# Mutating a minibinder against a bacterial putative pre-16S rRNA nuclease

The starting design is an 85-residue minibinder that lays two helices against a bacterial putative pre-16S rRNA nuclease. All structures and binding effects described here are computed, not measured.

Target: MRILGMDYGRRRLGFAVSDETALIARPLPTYRRSHAPATDLAHVARLTRSLDIHAVVIGLPLHMNGSKGEMAQEVEAFAARLKSEISVPIHFWDERLSSHEAERVLLEGDVKRKDRKLLRDGLAATLILQGYLDHQRQQATPCEPPPADD

Starting design: QPEEDEEEEEREEEEYQDKLEFYIMRLIFRREIRKFLREYRNGGGGGGKSGLKVPIPEFIRAFRYFLKIFLEILERRLRLRREAQ

The two are predicted to dock like this:
Amino acid sequence: MRILGMDYGRRRLGFAVSDETALIARPLPTYRRSHAPATDLAHVARLTRSLDIHAVVIGLPLHMNGSKGEMAQEVEAFAARLKSEISVPIHFWDERLSSHEAERVLLEGDVKRKDRKLLRDGLAATLILQGYLDHQRQQATPCEPPPADD
Amino acid sequence: QPEEDEEEEEREEEEYQDKLEFYIMRLIFRREIRKFLREYRNGGGGGGKSGLKVPIPEFIRAFRYFLKIFLEILERRLRLRREAQ
Repeated sequence: MRILGMDYGRRRLGFAVSDETALIARPLPTYRRSHAPATDLAHVARLTRSLDIHAVVIGLPLHMNGSKGEMAQEVEAFAARLKSEISVPIHFWDERLSSHEAERVLLEGDVKRKDRKLLRDGLAATLILQGYLDHQRQQATPCEPPPADD
Repeated sequence: QPEEDEEEEEREEEEYQDKLEFYIMRLIFRREIRKFLREYRNGGGGGGKSGLKVPIPEFIRAFRYFLKIFLEILERRLRLRREAQ
């Protein structure tokens, strides 16, 4: 059960993918967006098929007070269009903390300033996906498991 | 000449992606090690009743996955260096 993580941007899409047991996220190459939104959606759909993806997790850039800004609305609109292009569920994940961690990691590395923005998207997507995976694992380890649907 | 420039740019991009992946995987690996050690310490370290709650099978799977990724990156970098010489 592989899960795809995505960090939405206006110019770039960051990606990460989990292992087959949905434990660990690894980065995928960043995608430079085209001028045609349909091309961007097709790229994501190809990733979901080629990697045998069972779910997509998209970072939702909320304001610190939890409200949705213009970027969060763009993410939701993109996800709505993507939903018609793929056969797997799409989940959102709150990314308010992950962008600070991504920036810190890049500053600790020897990455050139001009490339940090591109590399940050891959790290952000990995942290988004890893946060989702950790949360799902915590929910799956309970005193009371969720009731079966049958 | 333009074809040669395109190949050099592609090689540089692949090296960048490998470097980024290596740094990111080191960060994620470190986080997983901390989680494992926290679970081990909460498991009582001394093996009391339910004190041994370390999720060893999950940690072993994660560790194998990290090794696979690091070896894939290393193999790719060694291949690219041979082709550049």

Helix 1 rests Ile24 and Ile28 on the target helix around target Thr126. Helix 2 covers target Leu23 and Ile24, and both helices meet target Arg26. Residues belong to the binder unless marked as the target's. Each trial mutates the parent sequence, the best design so far, which is replaced only when a variant beats it.

## Lys19Glu, Arg61Leu, Phe66Leu

Q: Lys19 has no steady contact, Arg61 grazes target Thr21 and Leu23, and Phe66 rests on target Ile24. Plainly, do these mutations help or harm binding?

A: They harm predicted binding. No reliable pose emerges, though leucine may cover target Ile24 less fully than the ring.

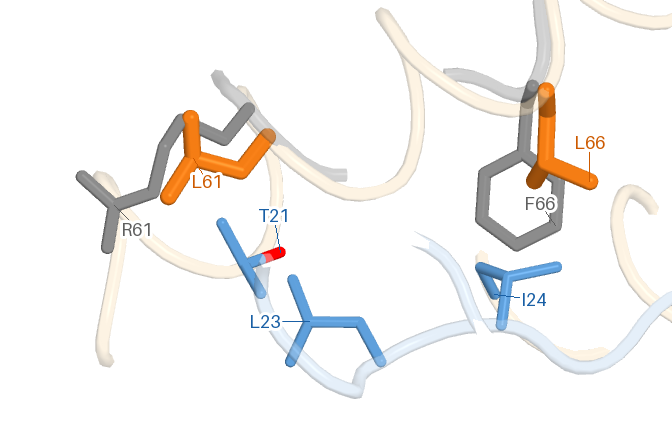
Arg61Leu and Phe66Leu near target Thr21, Leu23 and Ile24, with old side chains gray, new ones orange and target residues blue. Dashes in these pictures mark polar contacts in a single prediction; some don't hold up in repeat predictions, and the text doesn't count them.

## Glu21Arg, Glu58Ala

Q: Glu21 forms a salt bridge with target Arg26, and Glu58 touches target Leu23. True or false: this variant would outperform the parent sequence.

A: False, it is predicted to underperform badly. Its placement is uncertain, but Arg21 would probably repel target Arg26.

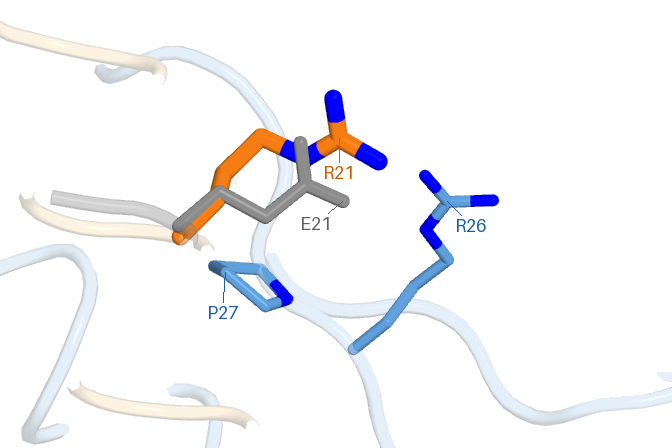
Glu21Arg, overlaid on the parent's pose, near target Arg26 and Pro27.

## Glu21Ile, Ala62Gln, Glu72Gln

Q: Glu21 and Glu72 pair with target Arg26, and Ala62 meets target Ile24. Do these mutations make association less stable?

A: Yes, modelled association becomes far less stable, with no dependable pose. Losing the acids around target Arg26 is a likely cause, though Gln62 may also be too bulky.

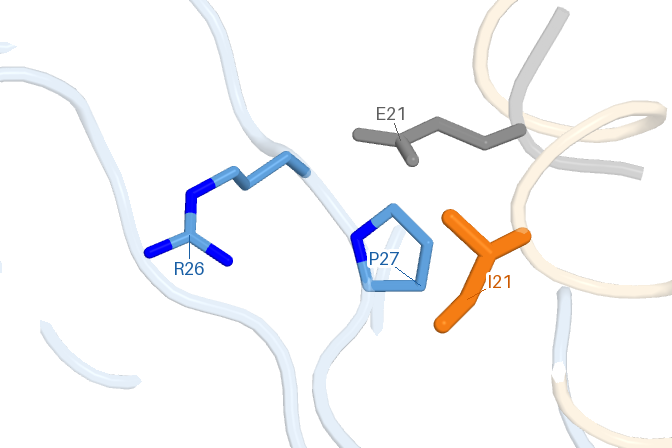
Glu21Ile beside target Arg26 and Pro27.

## Ile28Met, Ser50Arg

Q: Ile28 lies against target Thr126 and Gln130, while Ser50, in the loop, has no steady partner. Do these mutations damage binding?

A: They don't; predicted binding improves, and both enter the parent sequence. Met28 additionally reaches target Leu127, Arg61 settles on target Leu23, and Arg50 stays free. Methionine's longer, flexible chain plausibly fits better, although neither mutation is tested alone.

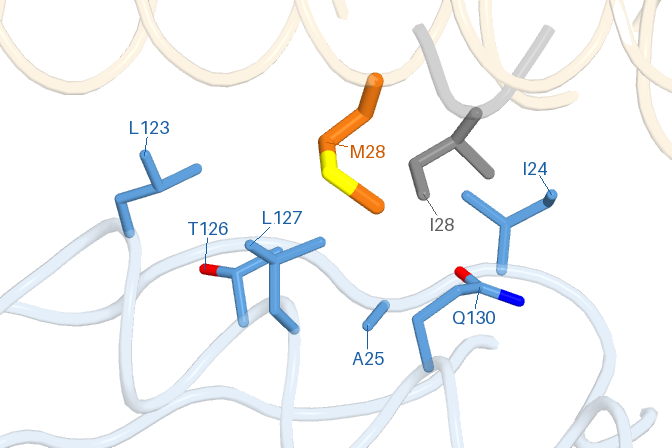
Ile28Met among target Thr126, Leu127 and Gln130.

## Gln17Ala, Arg31Tyr

Q: Gln17 touches target Pro29. Arg31 lies on target Leu127 and pairs with target Glu101 and Asp134. Verdict on replacing both?

A: Detrimental, by prediction. Ala17 loses its contact, and Tyr31 touches only target Glu101, without salt bridges. This acidic patch probably prefers a positive charge.

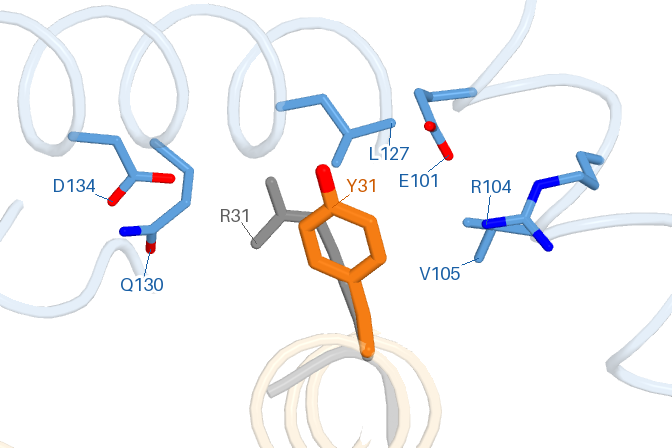
Arg31Tyr near target Glu101, Leu127 and Asp134.

## Glu32Phe, Tyr65Phe, Ile69Met

Q: Glu32 and Tyr65 touch target Ile24, Tyr65 also meets target Asp19, and Ile69 rests on target Arg26. Does this set help or harm?

A: It greatly harms computed binding. Both phenylalanines keep the old packing, but Met69 only brushes target Arg26, and Arg61 and Ala62 leave target Leu23. Looser helix 2 packing or the missing tyrosine hydroxyl may be responsible.

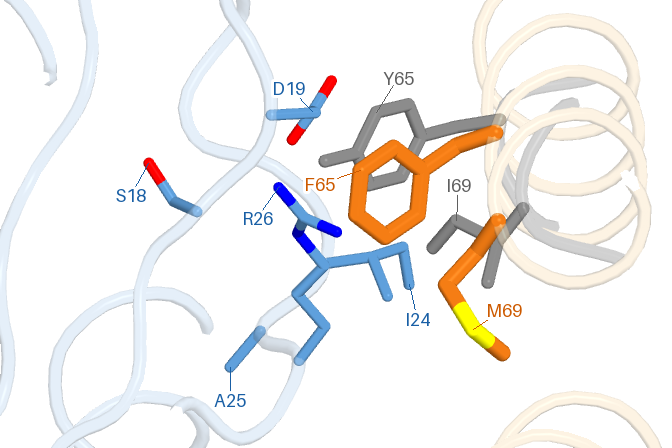
Tyr65Phe and Ile69Met near target Asp19, Ile24 and Arg26.

## Glu21Tyr, Ile24Met, Glu58Ile

Q: Glu21 pairs with target Arg26, and Glu58 with target Arg137. Ile24 nestles among target Pro27, Leu119, Gly122, Leu123 and Thr126. True or false: this variant would beat the parent sequence.

A: False, it is expected to fall far short. No trustworthy pose results, perhaps because salt bridges vanish while a snug site is disturbed.

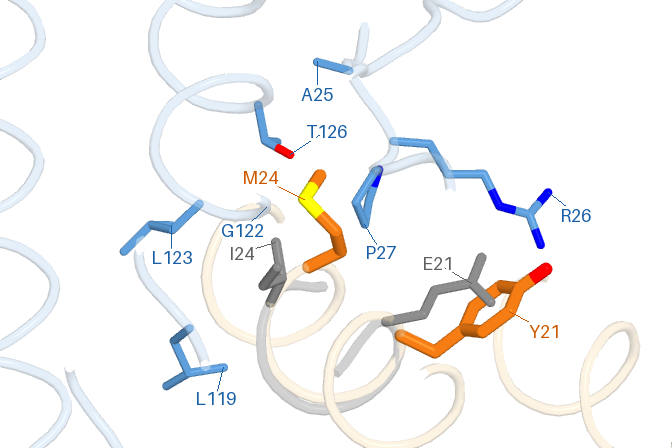
Ile24Met and Glu21Tyr, overlaid on the parent's pose, near target Arg26, Pro27 and Leu123.

## Leu27Val, Ile69Ala

Q: Leu27 contacts target Val105, and Ile69 contacts target Arg26. Does shortening both destabilize association?

A: Yes, predicted association becomes less stable. Both contacts survive, but Arg31 loses its salt bridge to target Asp134, as does Arg34 to target Glu108. Gains elsewhere, including a hydrogen bond from Gln17 to target Thr30, apparently fail to compensate.

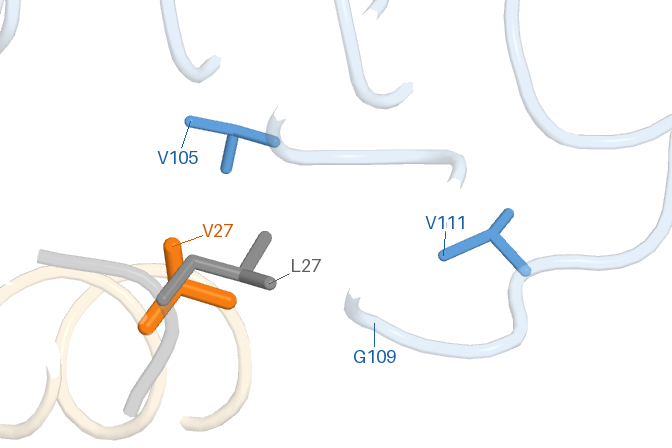
Leu27Val beside target Val105 and Val111.

## Arg30Lys, Arg34Phe, Glu72Ser

Q: Arg30 hydrogen-bonds to the backbone of target Glu108, Arg34 pairs with its side chain, and Glu72 pairs with target Arg26. Do these mutations damage binding?

A: They do; modelled binding suffers. Lys30 keeps the hydrogen bond, but Phe34 merely leans on target Glu108 and Ser72 loses contact. The missing salt bridges are the likely cost.

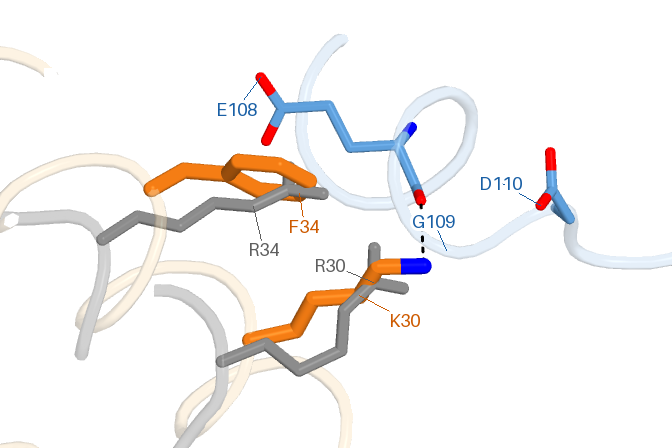
Arg30Lys and Arg34Phe beside target Glu108.

## Glu58Val, Ile69Glu, Glu72Trp

Q: Glu58 pairs with target Arg137, while Ile69 and Glu72 flank target Arg26. Verdict on these helix 2 mutations?

A: Strongly detrimental in the prediction. Glu69 takes over the salt bridge to target Arg26, which Trp72 hardly reaches. Val58 disengages, and Ala62 leaves target Leu23 and Ile24. The relocated charge seemingly cannot repay those losses.

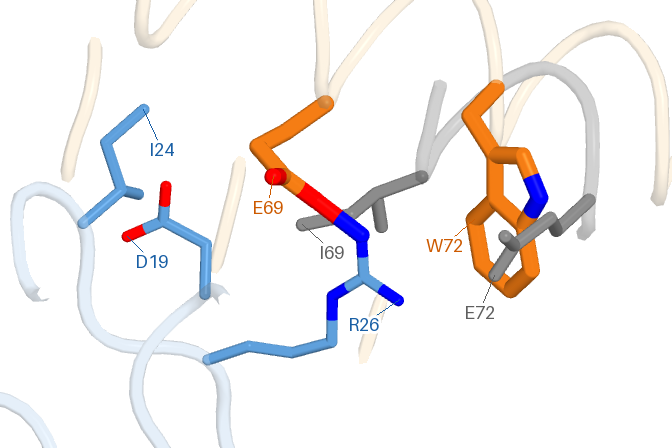
Ile69Glu and Glu72Trp near target Asp19, Ile24 and Arg26.

## Met28Asn, Arg31Tyr

Q: Met28 covers target Thr126, Leu127 and Gln130, and Arg31 pairs with target Glu101 and Asp134. Does this pair of mutations help or harm?

A: It severely harms predicted binding, leaving no reliable pose. The earlier Arg31Tyr variant loses less, suggesting that polar asparagine suits the patch around target Leu127 poorly.

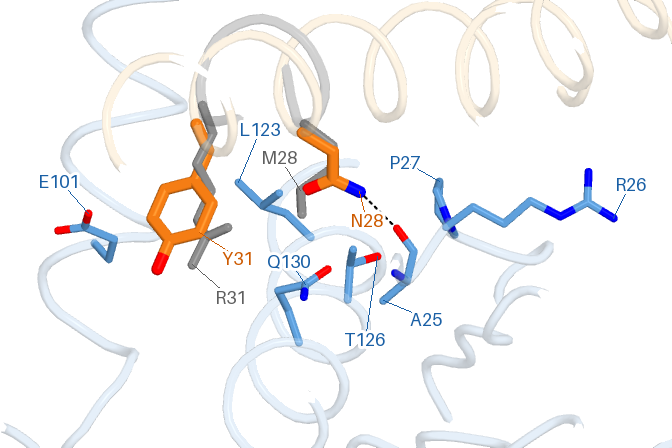
Arg31Tyr and Met28Asn near target Glu101, Thr126 and Gln130.

## Met25Leu, Met28Ala

Q: Met25 lies on target Arg26 and Pro27, and Met28 on target Thr126, Leu127 and Gln130. True or false: this variant would outperform the parent sequence.

A: False, its computed binding is far worse. The pose is uncertain, but alanine probably leaves a gap, and branched leucine may fit less well than methionine.

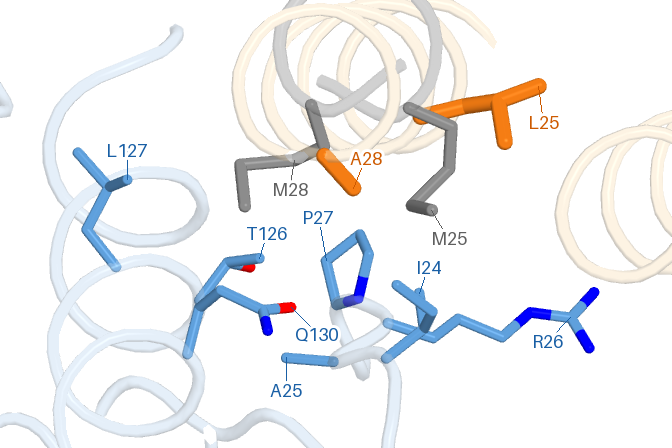
Met28Ala and Met25Leu, overlaid on the parent's pose, near target Arg26, Pro27 and Leu127.

## Glu32Phe, Val54Arg

Q: Glu32 touches target Ile24 and sits near the like-charged target Asp134. Val54, in the loop, has no steady contact. Do these mutations make association less stable?

A: No, predicted association becomes more stable, and both join the parent sequence. Neither new residue makes a steady contact, so the cause is unclear. Relief of charge repulsion may contribute, although Glu32Phe also appears in the much poorer variant with Tyr65Phe and Ile69Met.

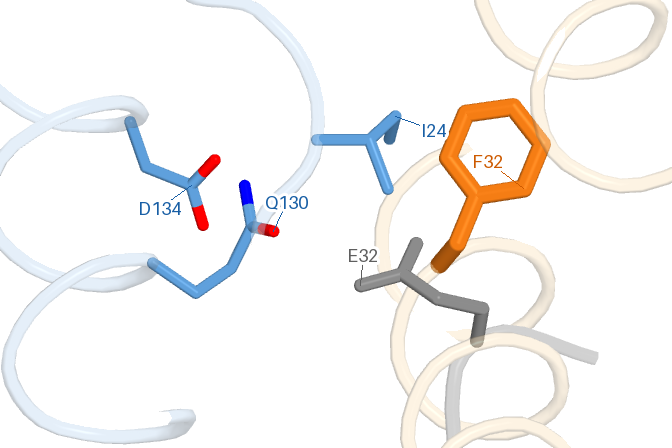
Glu32Phe near target Ile24, Gln130 and Asp134.

## Tyr16Leu, Ile24Phe, Glu72Asn

Q: Tyr16 touches target Leu118, Ile24 fills the hollow by target Gly122, and Glu72 pairs with target Arg26. Does this set damage binding?

A: It does; predicted binding suffers greatly. Leu16 keeps its contact, but Phe24 trades target Leu119 and Gly122 for target Leu127, and Asn72 disengages. Met25 and Met28 also lose packing, suggesting that the ring is too large.

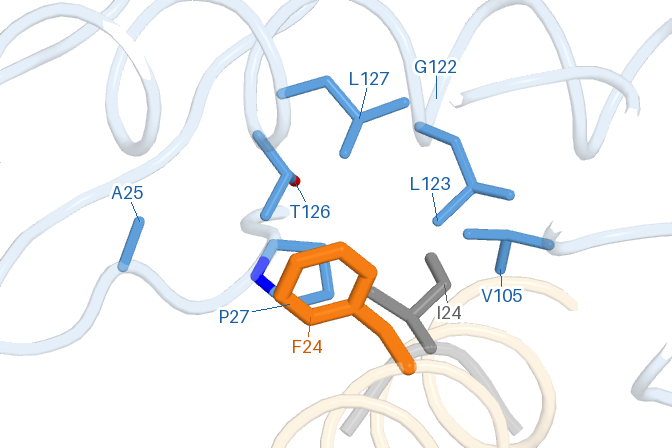
Ile24Phe among target Pro27, Gly122, Leu123 and Leu127.

## Tyr16Phe, Glu39Gln, Tyr65Glu

Q: Tyr16 meets target Leu118, Glu39 has no steady partner, and Tyr65 lies on target Asp19 and Ile24. Verdict on this set?

A: Highly detrimental, as modelled. Glu65 pairs with target Arg2 but approaches the acidic target Asp19 and Glu20. The binder shifts, breaking the bridge between Glu21 and target Arg26. Replacing a ring with an acid among acids is the likeliest problem.

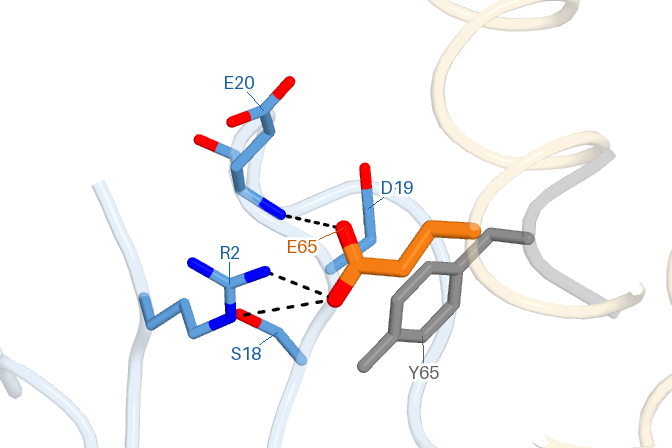
Tyr65Glu, with the parent overlaid on the new pose, near target Arg2, Asp19 and Glu20.

## Tyr16Arg, Gln17Asn, Leu27Ile

Q: Tyr16 touches target Leu118, Gln17 now only skims target Pro29, and Leu27 meets target Val105 and Leu123. Do these mutations help or harm?

A: They help predicted binding, and all are carried forward. Asn17 rests on target Pro29, Ile27 keeps leucine's partners, and Tyr23 gains target Val111. Better packing may outweigh placing Arg16 near the like-charged target Arg32 and losing Arg31's bridge to target Asp134, but no single mutation can be credited.

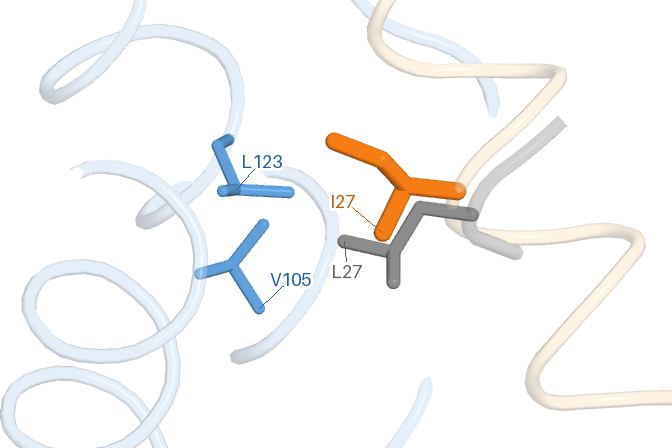
Leu27Ile beside target Val105 and Leu123.

## Ala62Leu, Ile69Arg

Q: Ala62 sits against target Leu23 and Ile24, and Ile69 against target Arg26. True or false: this variant would beat the parent sequence.

A: False, it is predicted to do far worse. Leu62 keeps alanine's contacts, but Arg69 puts positive charge beside target Arg26, and Glu72 loses its salt bridge. Repulsion is a likely cause, possibly with crowding from leucine.

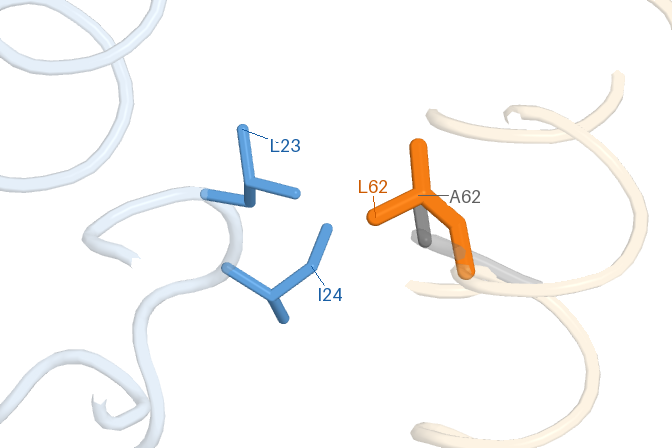
Ala62Leu beside target Leu23 and Ile24.

## Glu7Ile, Gly51Arg, Ile69Val

Q: Glu7 and Gly51 lack steady contacts, while Ile69 touches target Arg26. Do these mutations destabilize association?

A: No, computed stability is about the same, so the parent sequence stays. Val69 still touches target Arg26, and Ile7 and Arg51 remain free. New contacts from Phe32 and Arg54 bring no evident gain.

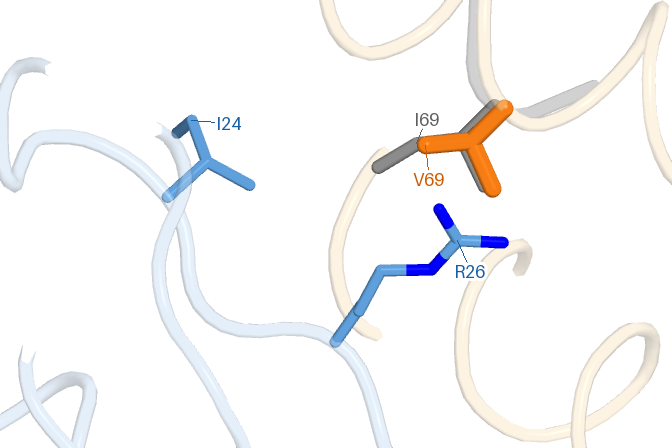
Ile69Val near target Ile24 and Arg26.

## Lys53Arg, Ile69Val

Q: Lys53, in the loop, has no steady partner, and Ile69 rests on target Arg26. Does this pair of mutations damage binding?

A: It doesn't; predicted binding holds steady, and the parent sequence is kept. Arg53 stays free and Val69 preserves the contact, suggesting that either branched side chain suffices.

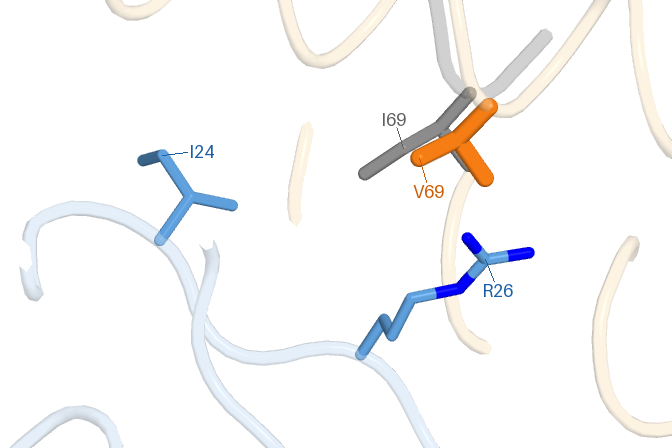
Ile69Val beside target Ile24 and Arg26.

## The resulting design

The best design carries Tyr16Arg, Gln17Asn, Leu27Ile, Ile28Met, Glu32Phe, Ser50Arg and Val54Arg. Its interface is confidently modelled, and its predicted binding is far better than the starting design's.

Final design: QPEEDEEEEEREEEERNDKLEFYIMRIMFRRFIRKFLREYRNGGGGGGKRGLKRPIPEFIRAFRYFLKIFLEILERRLRLRREAQ

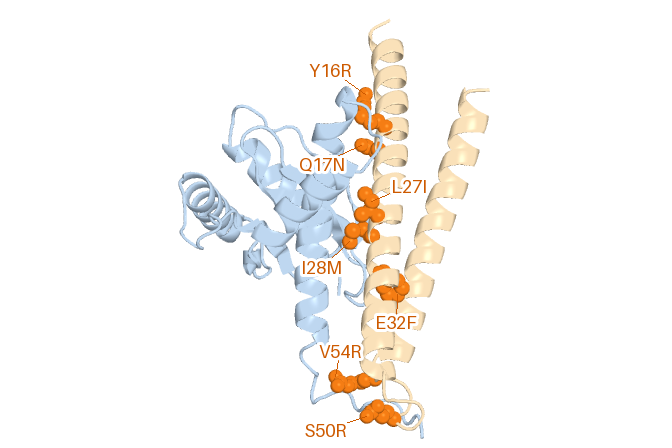
The final complex, with the target pale blue, the binder pale orange and mutated side chains as orange spheres.

## What this target wants

The predictions favor a nonpolar ridge on helix 1: isoleucine at 24 over target Gly122, methionine at 25 on target Pro27, isoleucine or leucine at 27 by target Val105, and methionine at 28 reaching target Leu127. On helix 2, they favor small Ala62 and aromatic Tyr65 and Phe66 along the loop spanning target Asp19 to Ile24.

Around this core, they favor complementary charges: Glu21 and Glu72 for target Arg26, Arg31 for target Glu101, and Glu58 for target Arg137. Position 69 accepts isoleucine or valine.

They disfavor positive charge at 21 or 69, an acid at 65, a ring at 24 or 31, and a small or polar residue at 28. Because every trial combines mutations, these preferences for individual positions remain inferences.